Scientist: The target is Immunity protein 35 from Streptomyces, and the binder is a small helical protein.

Target sequence: MPPDTPTPPTTPEQALAIVRSRYAQPRLPDGTPAPLHVHEFDIGYLVYATLPPIADASGRPRPAAPGGSKVIVAKDTGETVAVPNYPVETAIALYRRQARQ

Starting binder sequence: MSPELERRAKRVFREVRDRALRIFERAGRTIPHSKMVMYALSMSEYELAERGLRVAPGDLERLENEFAMDLLERLAQ

Predicted structure:
């Protein structure tokens, strides 16, 4: 009997499967799906893609449109939280802060 | 990373942080925090390259995480 609730992941592959079932995979500029990476930490899995930066013709950065391409999957529940595309440890630190509440 | 390179790279991050905070304040503090942080990270990388400061990827990731947390705290003040 399939459960109606998420099954907590015990492997990075299971976390990836959860993310793929719930979130659209980011695309590279050529339209192909961007490869996903998984970073495991003590209470979760951080799933993300690396996308090229947005820059003007001179190579100078432009303000990027907001967009969450990182997702954390909780090890204990399988619940997902989308986070802004911060550096890995920053995204994890903010997640820990909210998880304590 | 050598102490001299770290000092110079940290100076770049601090200069960009201060500019980002001025932009945020001049906009009436209305720009989303995540936009400010991601813009400032990109600008820091650009400035490092412009000054010829070659920071290894692992060291860069560490500095960027420290910078992002610091800037987020300042934006919330």
């Amino acid at each position: 009997m399939p459960p109606d609730t998420p099954t907590p992941p015990t492997t990075p592959e299971q976390a990836l499967a959860i993310v793929r079932s719930r979130y659209a995979q980011p695309r590279l500029p050529d339209g192909t799906p961007a490869p996903l990476h998984v970073h495991e930490f003590d209470i979760g899995y951080l799933v993300y893609a690396t996308l090229p930066p947005i820059a003007d013709a001179s190579g100078r950065p432009r303000p990027a449109a907001p967009g969450g391409s990182k997702v954390i999957v909780a090890k204990d529940t399988g619940e997902t939280v989308a986070v802004p595309n911060y550096p890995v440890e920053t995204a994890i630190a903010l997640y820990r802060r909210q998880a304590r509440q | 990373m050598s102490p001299e390179l770290e000092r110079r790279a940290k100076r770049v991050f601090r200069e960009v942080r201060d500019r980002a905070l001025r932009i945020f304040e001049r906009a009436g503090r209305t720009i989303p925090h995540s936009k400010m942080v991601m813009y400032a990270l990109s600008m820091s990388e650009y400035e490092l390259a412009e000054r010829g400061l070659r920071v290894a990827p692992g060291d860069l990731e560490r500095l960027e995480n420290e910078f992002a947390m610091d800037l987020l705290e300042r934006l919330a003040q």

Every structure and every verdict on binding here is computed from modelled interfaces, and none of it is measured in an experiment. The first round makes a single mutation, E64->R, in the binder's helix 3. What does E64 do beforehand, and what happens?

Colleague: E64 only grazes the target's P87. With arginine there, predicted affinity is higher, so R64 joins the working design. The new side chain lies properly against P87. Arginine is longer than glutamate and carries the opposite charge; the extra length probably helps it cover the proline, though the charge may matter too.

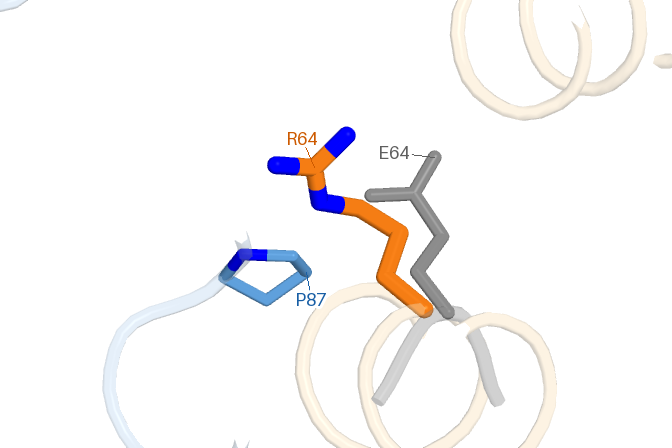
Close-up of E64->R in the binder, with the old side chain in gray, the new one in orange and the target's P87 in blue. Throughout, dashed lines are the polar contacts of just the one model drawn; the text follows the consensus of the predictions, so the two can differ.

Scientist: The next round changes four helix 2 residues together: K35->F, M38->W, Y39->W and Y46->L. What is at stake?

Colleague: K35 makes only slight contact with the target's P63. M38 lies on N85 and Y86, Y39 on P61, R62 and P63, and Y46 on R60 and P61. The combination comes out with far lower predicted affinity, so the working design keeps all four original residues. F35 does reach P66, and W38 covers P63 through P66 and hydrogen-bonds to the backbone of A64. But W38 gives up N85 and Y86, W39 has no lasting contact, and L46 merely brushes P61 and P63. The new contacts probably don't repay the lost ones, but the round can't say which mutation costs most.

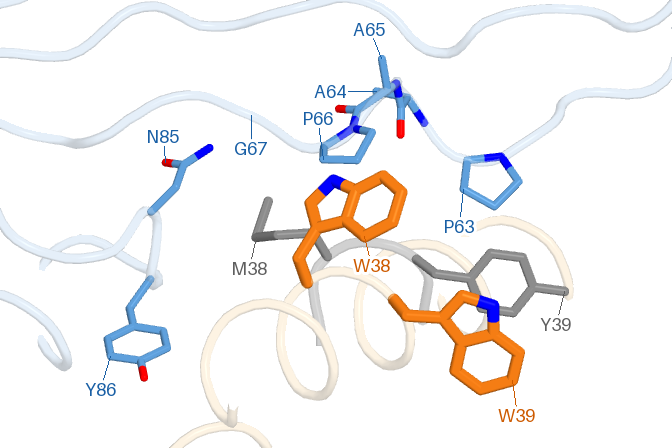
Close-up of M38->W and Y39->W in the binder, with the target's P63, A64, A65, P66, G67, N85 and Y86.

Scientist: Now position 39 changes alone: Y39->E, taking a tyrosine off the target's P61, R62 and P63. Does losing the ring matter?

Colleague: Hardly. Predicted affinity is essentially unchanged, and the mutation isn't carried forward. E39 has no lasting contact with the target, so the tyrosine's packing there seems to add little in the model. That also makes Y39 an unlikely sole culprit for the previous drop, although tryptophan is not glutamate.

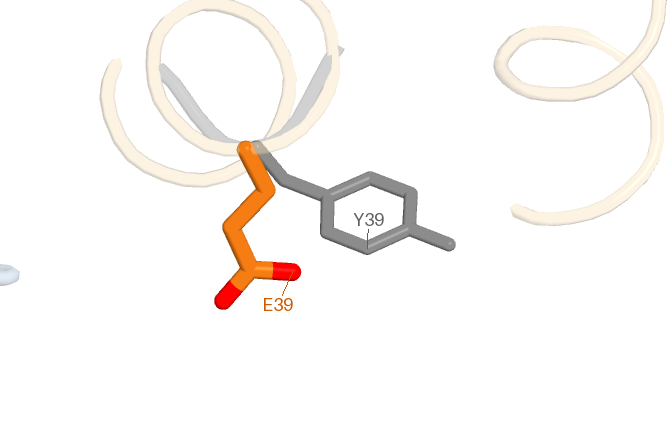
Close-up of Y39->E, with the old binder laid onto the new pose and no target residue close enough to be drawn.

Scientist: The following round mixes two helices: K35->F in helix 2 with E61->I, N65->T and M69->Y in helix 3. What do the helix 3 residues do beforehand?

Colleague: E61 lightly touches the target's P87 and V88, and M69 lies on T90. N65 does much more: it packs on E89, its side chain hydrogen-bonds to T90 and to the backbone of E89 and T90, and its own backbone bonds to T90 as well. K35 again has only its slight touch on P63.

Scientist: And with all four changed?

Colleague: Predicted affinity is far lower, and the working design stays as it is. The model doesn't settle on a dependable placement, so there are no new contacts to interpret. One plausible factor is N65->T, since threonine is shorter and lacks the amide group that lets asparagine bond so widely. The other three mutations could share the blame.

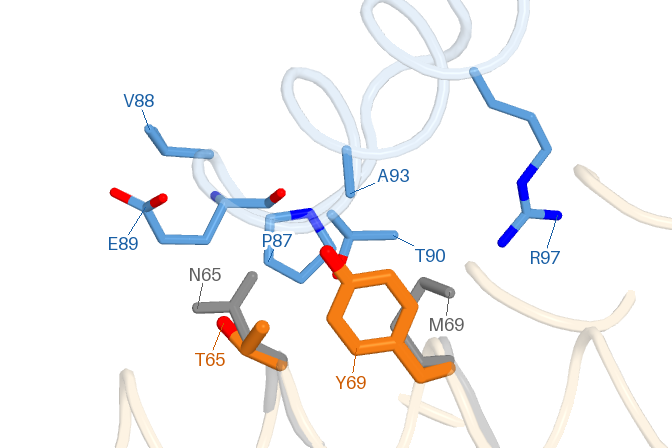
Close-up of N65->T and M69->Y, with the variant laid onto the earlier design's pose and the target's P87, V88, E89, T90, A93 and R97 drawn.

Scientist: Next come Y39->I and L41->M in helix 2, with E61->F in helix 3. Y39 covers P61, R62 and P63 of the target, L41 sits on P87, and E61 touches P87 and V88 lightly. How does this set fare?

Colleague: Its predicted affinity falls a long way, and none of the three is kept. Again the modelled binding position is too uncertain to read contacts from. Losing the tyrosine costs almost nothing when glutamate replaces it, so suspicion shifts towards L41 and E61, where the changes affect the area around P87. That is only an inference, because nothing here separates them.

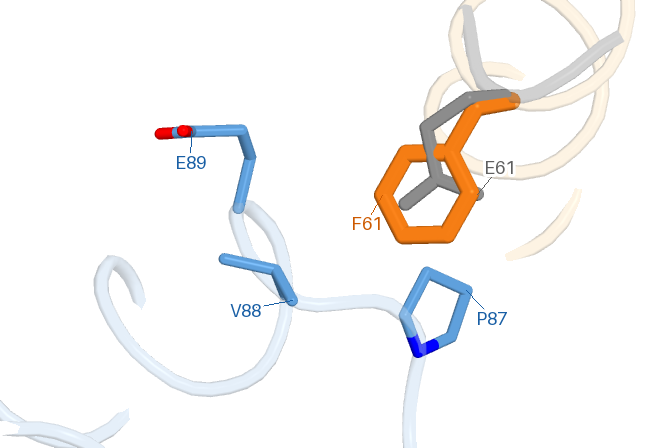
Close-up of E61->F, with the variant laid onto the earlier design's pose and the target's P87, V88 and E89 drawn.

Scientist: A single mutation follows, V37->W in helix 2. V37 rests against the target's Y86. Could a large aromatic residue do more there?

Colleague: Not according to the predictions: affinity drops steeply, and V37 stays. The model gives no reliable pose with W37. Since nothing else changes, the loss belongs to this mutation. Tryptophan is far bulkier than valine, so the likeliest reason is that the space beside Y86 can't take it.

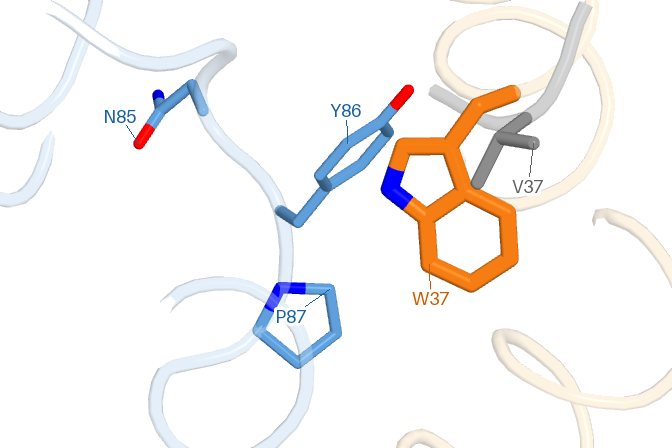
Close-up of V37->W, with the variant laid onto the earlier design's pose and the target's N85, Y86 and P87 drawn.

Scientist: This round trims side chains in helix 2, with M38->V and S42->A, and adds A76->S near the end of helix 3. M38 sits on N85 and Y86 of the target, S42 on P61, and A76 on nothing. What changes?

Colleague: Predicted affinity is higher, and all three mutations enter the working design. V38 now touches P66 and N85 instead of N85 and Y86, A42 still rests on P61, and S76 stays clear of the target. Elsewhere, the side chain of E61 gains a hydrogen bond to the backbone of V88, which may help, while the binder's R19 comes near the target's R60, a pairing of like charges that shouldn't. The gain can't be assigned to any one mutation.

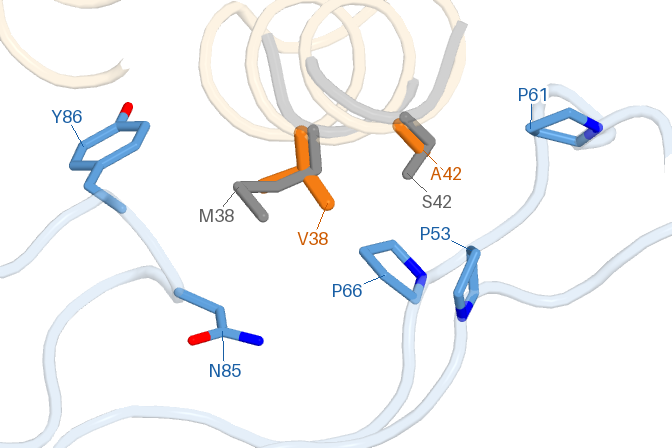
Close-up of M38->V and S42->A, with the target's P53, P61, P66, N85 and Y86.

Scientist: Position 41 gets its own test, L41->Y. The leucine packs on the target's P87. Does a ring suit that proline better?

Colleague: Predicted affinity is far lower, so L41 remains. There is no trustworthy position for Y41. Tyrosine is larger than leucine and brings a polar hydroxyl, and either could upset a snug, apolar contact. As a lone mutation, this shows more clearly than the earlier L41->M set that the model is sensitive here.

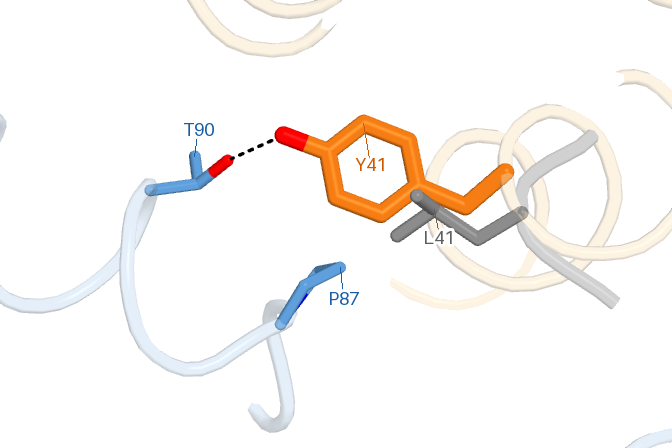
Close-up of L41->Y, with the target's P87 and T90.

Scientist: Four mutations come next: V38->I and Y46->Q in helix 2, A68->L and L72->M in helix 3. What do those residues hold?

Colleague: V38 touches the target's P66 and N85, Y46 covers G59, R60 and P61, A68 fits against P87 and T90, and L72 lies on Y86. Together the replacements bring a large drop in predicted affinity, and the working design is unchanged. The model finds no clear pose. Glutamine has no aromatic ring to spread over G59, R60 and P61, which is one likely weakness, but the larger side chain at 68 could be another.

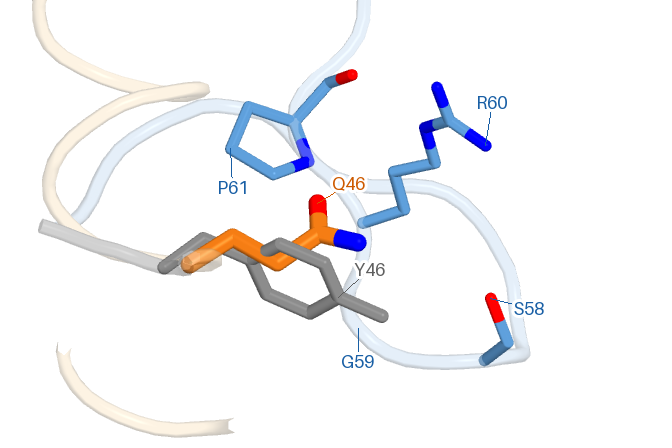
Close-up of Y46->Q, with the variant laid onto the earlier design's pose and the target's S58, G59, R60 and P61 drawn.

Scientist: The next set puts two starting residues back, V38->M and R64->E, and adds M43->A in helix 2 and A68->V in helix 3. M43 packs on R60 and P61 of the target, R64 on P87, and V38 and A68 are as before. Where does it land?

Colleague: Much lower in predicted affinity, so nothing is carried forward, and the pose is again unclear. The starting design tolerates M38 and E64, so the two unfamiliar residues look more suspect. Alanine is much smaller than methionine and would cover less of R60 and P61, while valine adds bulk at 68. The round doesn't isolate either effect.

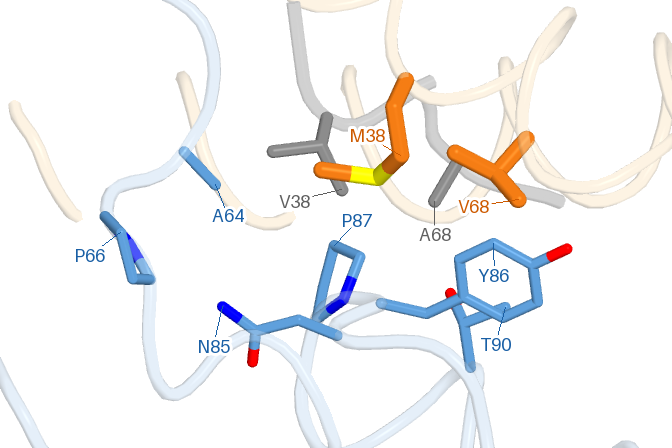
Close-up of V38->M and A68->V, with the target's A64, P66, N85, Y86, P87 and T90.

Scientist: Now H33->S, L41->N and A42->S in helix 2, plus M69->F in helix 3. H33 just reaches the target's Y86, L41 packs on P87, A42 on P61 and M69 on T90. What is the result?

Colleague: Another large fall in predicted affinity, with the working design left alone and no dependable pose for the variant. Asparagine is polar where leucine is greasy, so L41->N is a reasonable suspect against P87. S42 is simply the starting residue, and the parts played by H33 and M69 stay open.

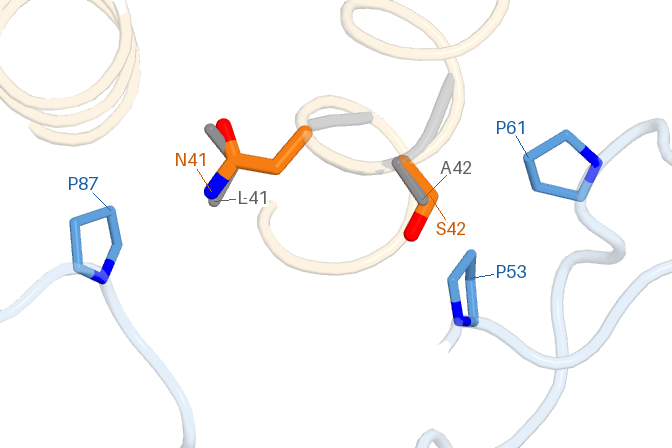
Close-up of A42->S and L41->N, with the variant laid onto the earlier design's pose and the target's P53, P61 and P87 drawn.

Scientist: This round stays in helix 2: A42->Q, M43->I, S44->A and E50->R. A42 touches P61, M43 lies on R60 and P61, and the other two have no steady contact with the target. Does it help?

Colleague: Yes, predicted affinity is higher, and the working design takes all four. Q42 keeps P61 and adds P53, I43 holds on to R60 and P61, and A44 and R50 remain free of the target. Y39 also gains packing on P61. The longer glutamine probably accounts for the reach to P53, but the improvement belongs to the set as a whole.

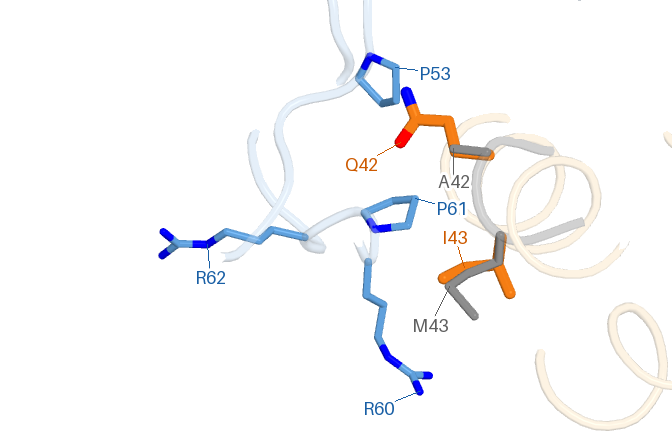
Close-up of A42->Q and M43->I, with the target's P53, R60, P61 and R62.

Scientist: Next, I43->L in helix 2 joins E61->S and R64->P in helix 3. I43 packs on the target's R60 and P61, the side chain of E61 bonds to the backbone of V88, and R64 covers P87. What do the predictions say?

Colleague: Predicted affinity is far lower, and the three residues stay as they were. No pose can be relied on. Proline tends to disrupt a helix, so R64->P may disturb helix 3 itself as well as removing a contact. Serine is also too short to replace glutamate easily, so the blame remains shared.

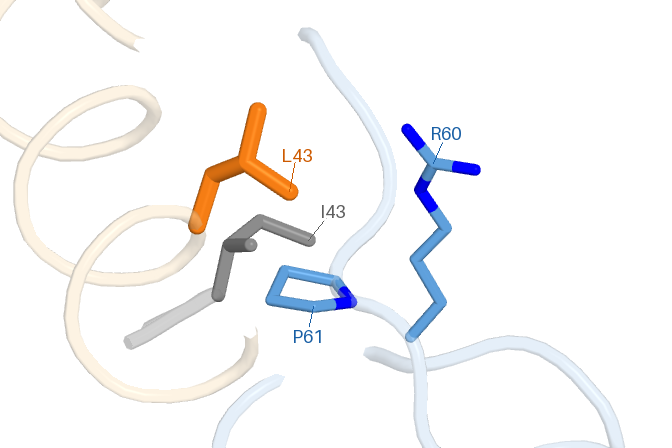
Close-up of I43->L, with the target's R60 and P61.

Scientist: Four more together: S34->E, V38->M and Q42->S in helix 2, and M69->F in helix 3. S34 sits on the target's P84 and Y86, V38 on N85, Q42 on P53 and P61, and M69 on T90. Do the larger side chains pay off?

Colleague: No, predicted affinity is far lower, and the working design doesn't change. This time there are contacts to read, and many look attractive. E34 keeps P84 and Y86 and hydrogen-bonds to the backbone of N85, M38 touches N85 and Y86, F69 adds A93 to T90, and the binder's E73 forms a salt bridge with the target's R97. Against that, S42 loses P53, K35 loses P66 and Y39 loses P61. The contacts don't account for so large a fall.

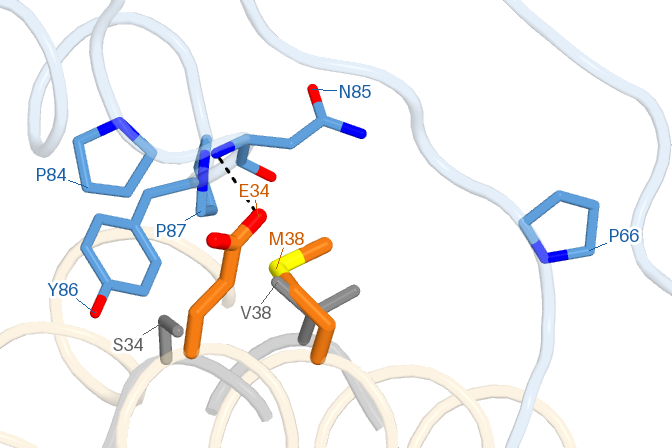
Close-up of S34->E and V38->M, with the target's P66, P84, N85, Y86 and P87.

Scientist: Position 34 is then changed alone, S34->V, where the serine packs on the target's P84 and Y86. Is an apolar side chain welcome?

Colleague: Predicted affinity drops sharply, S34 stays, and the model can't place the variant reliably. The mutation is alone, so the loss is its own. Valine gives up serine's hydroxyl, and losing that polarity is a possible reason.

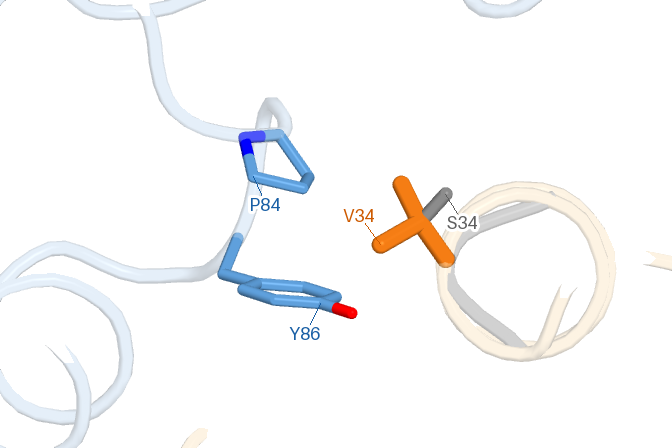
Close-up of S34->V, with the variant laid onto the earlier design's pose and the target's P84 and Y86 drawn.

Scientist: And S34->H, from that same serine on P84 and Y86?

Colleague: Predicted affinity is about level, so the serine is kept. H34 still packs on both P84 and Y86. Histidine is bigger than valine yet does no harm, so size alone doesn't explain the valine result. Polarity remains the better guess.

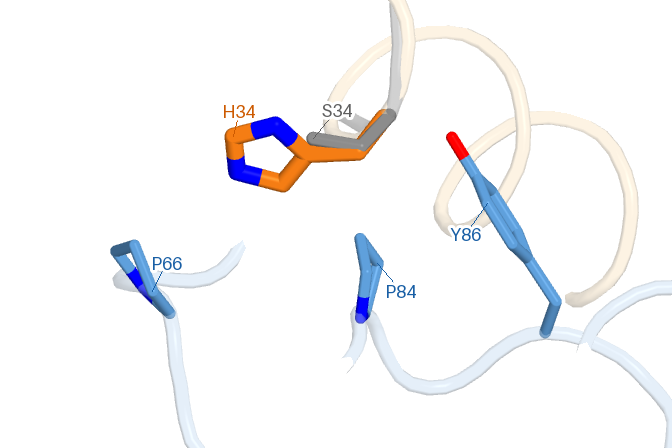
Close-up of S34->H, with the target's P66, P84 and Y86.

Scientist: The next set is V37->I and I43->L in helix 2 with R64->L in helix 3. They start on the target's Y86, on R60 and P61, and on P87, respectively. These look like mild changes. Are they?

Colleague: Not as a set: predicted affinity is far lower, there is no firm pose, and nothing is carried forward. Isoleucine is slightly larger than valine, which may matter beside Y86, and leucine lacks arginine's length and charge at 64. The round can't rank the three.

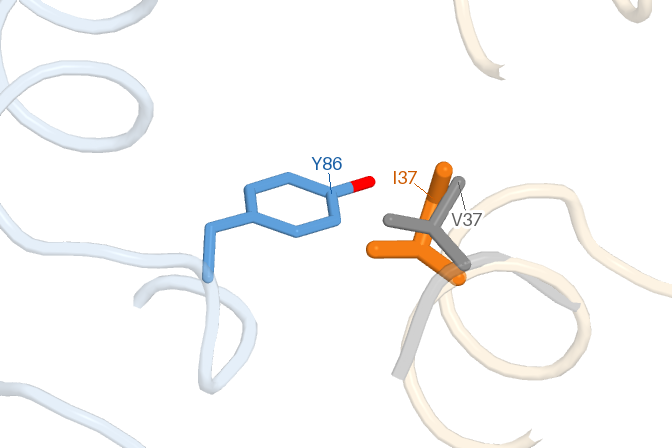
Close-up of V37->I, with the variant laid onto the earlier design's pose and the target's Y86 drawn.

Scientist: So which design finishes best?

Colleague: The one carrying R64, V38, S76, Q42, I43, A44 and R50, with far higher predicted affinity than the start.

Final binder sequence: MSPELERRAKRVFREVRDRALRIFERAGRTIPHSKMVVYALQIAEYELARRGLRVAPGDLERLRNEFAMDLLERLSQ

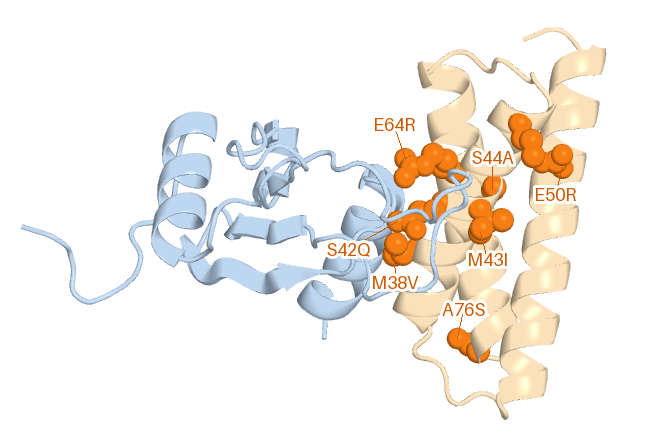
The whole final complex, with the target in pale blue, the binder in pale orange and the side chains that differ from the start as orange spheres.

Scientist: What does this target want from a binder, then?

Colleague: It offers proline-rich loops and the start of a helix, and the predictions favor closely fitted side chains over large ones. The clearest evidence comes from single mutations. Position 41 favors leucine against P87, and tyrosine is costly. Position 37 favors valine beside Y86, and tryptophan is costly. Position 34, facing P84 and Y86, accepts serine or histidine but not valine. Position 64 favors arginine over glutamate on P87. Position 39 is forgiving, at least of glutamate.

Scientist: And where mutations only came together?

Colleague: The advice is softer there. The predictions favor keeping Y46 over G59, R60 and P61, N65 for its hydrogen bonds around E89 and T90, and E61 for its bond to the backbone of V88. They also favor small A68 by P87 and T90, M69 on T90 and L72 on Y86. Every set that replaces one of these falls, though none proves which residue is responsible. V38, Q42 and I43 belong to sets that gain, with Q42 spanning P53 and P61.

Scientist: What should a designer avoid?

Colleague: Bulk beside Y86, a polar or oversized residue in place of L41, and proline within helix 3, though that last caution rests on a mixed set. It is also wise not to count contacts as proof: the set with E34 and a new salt bridge to R97 still falls far behind.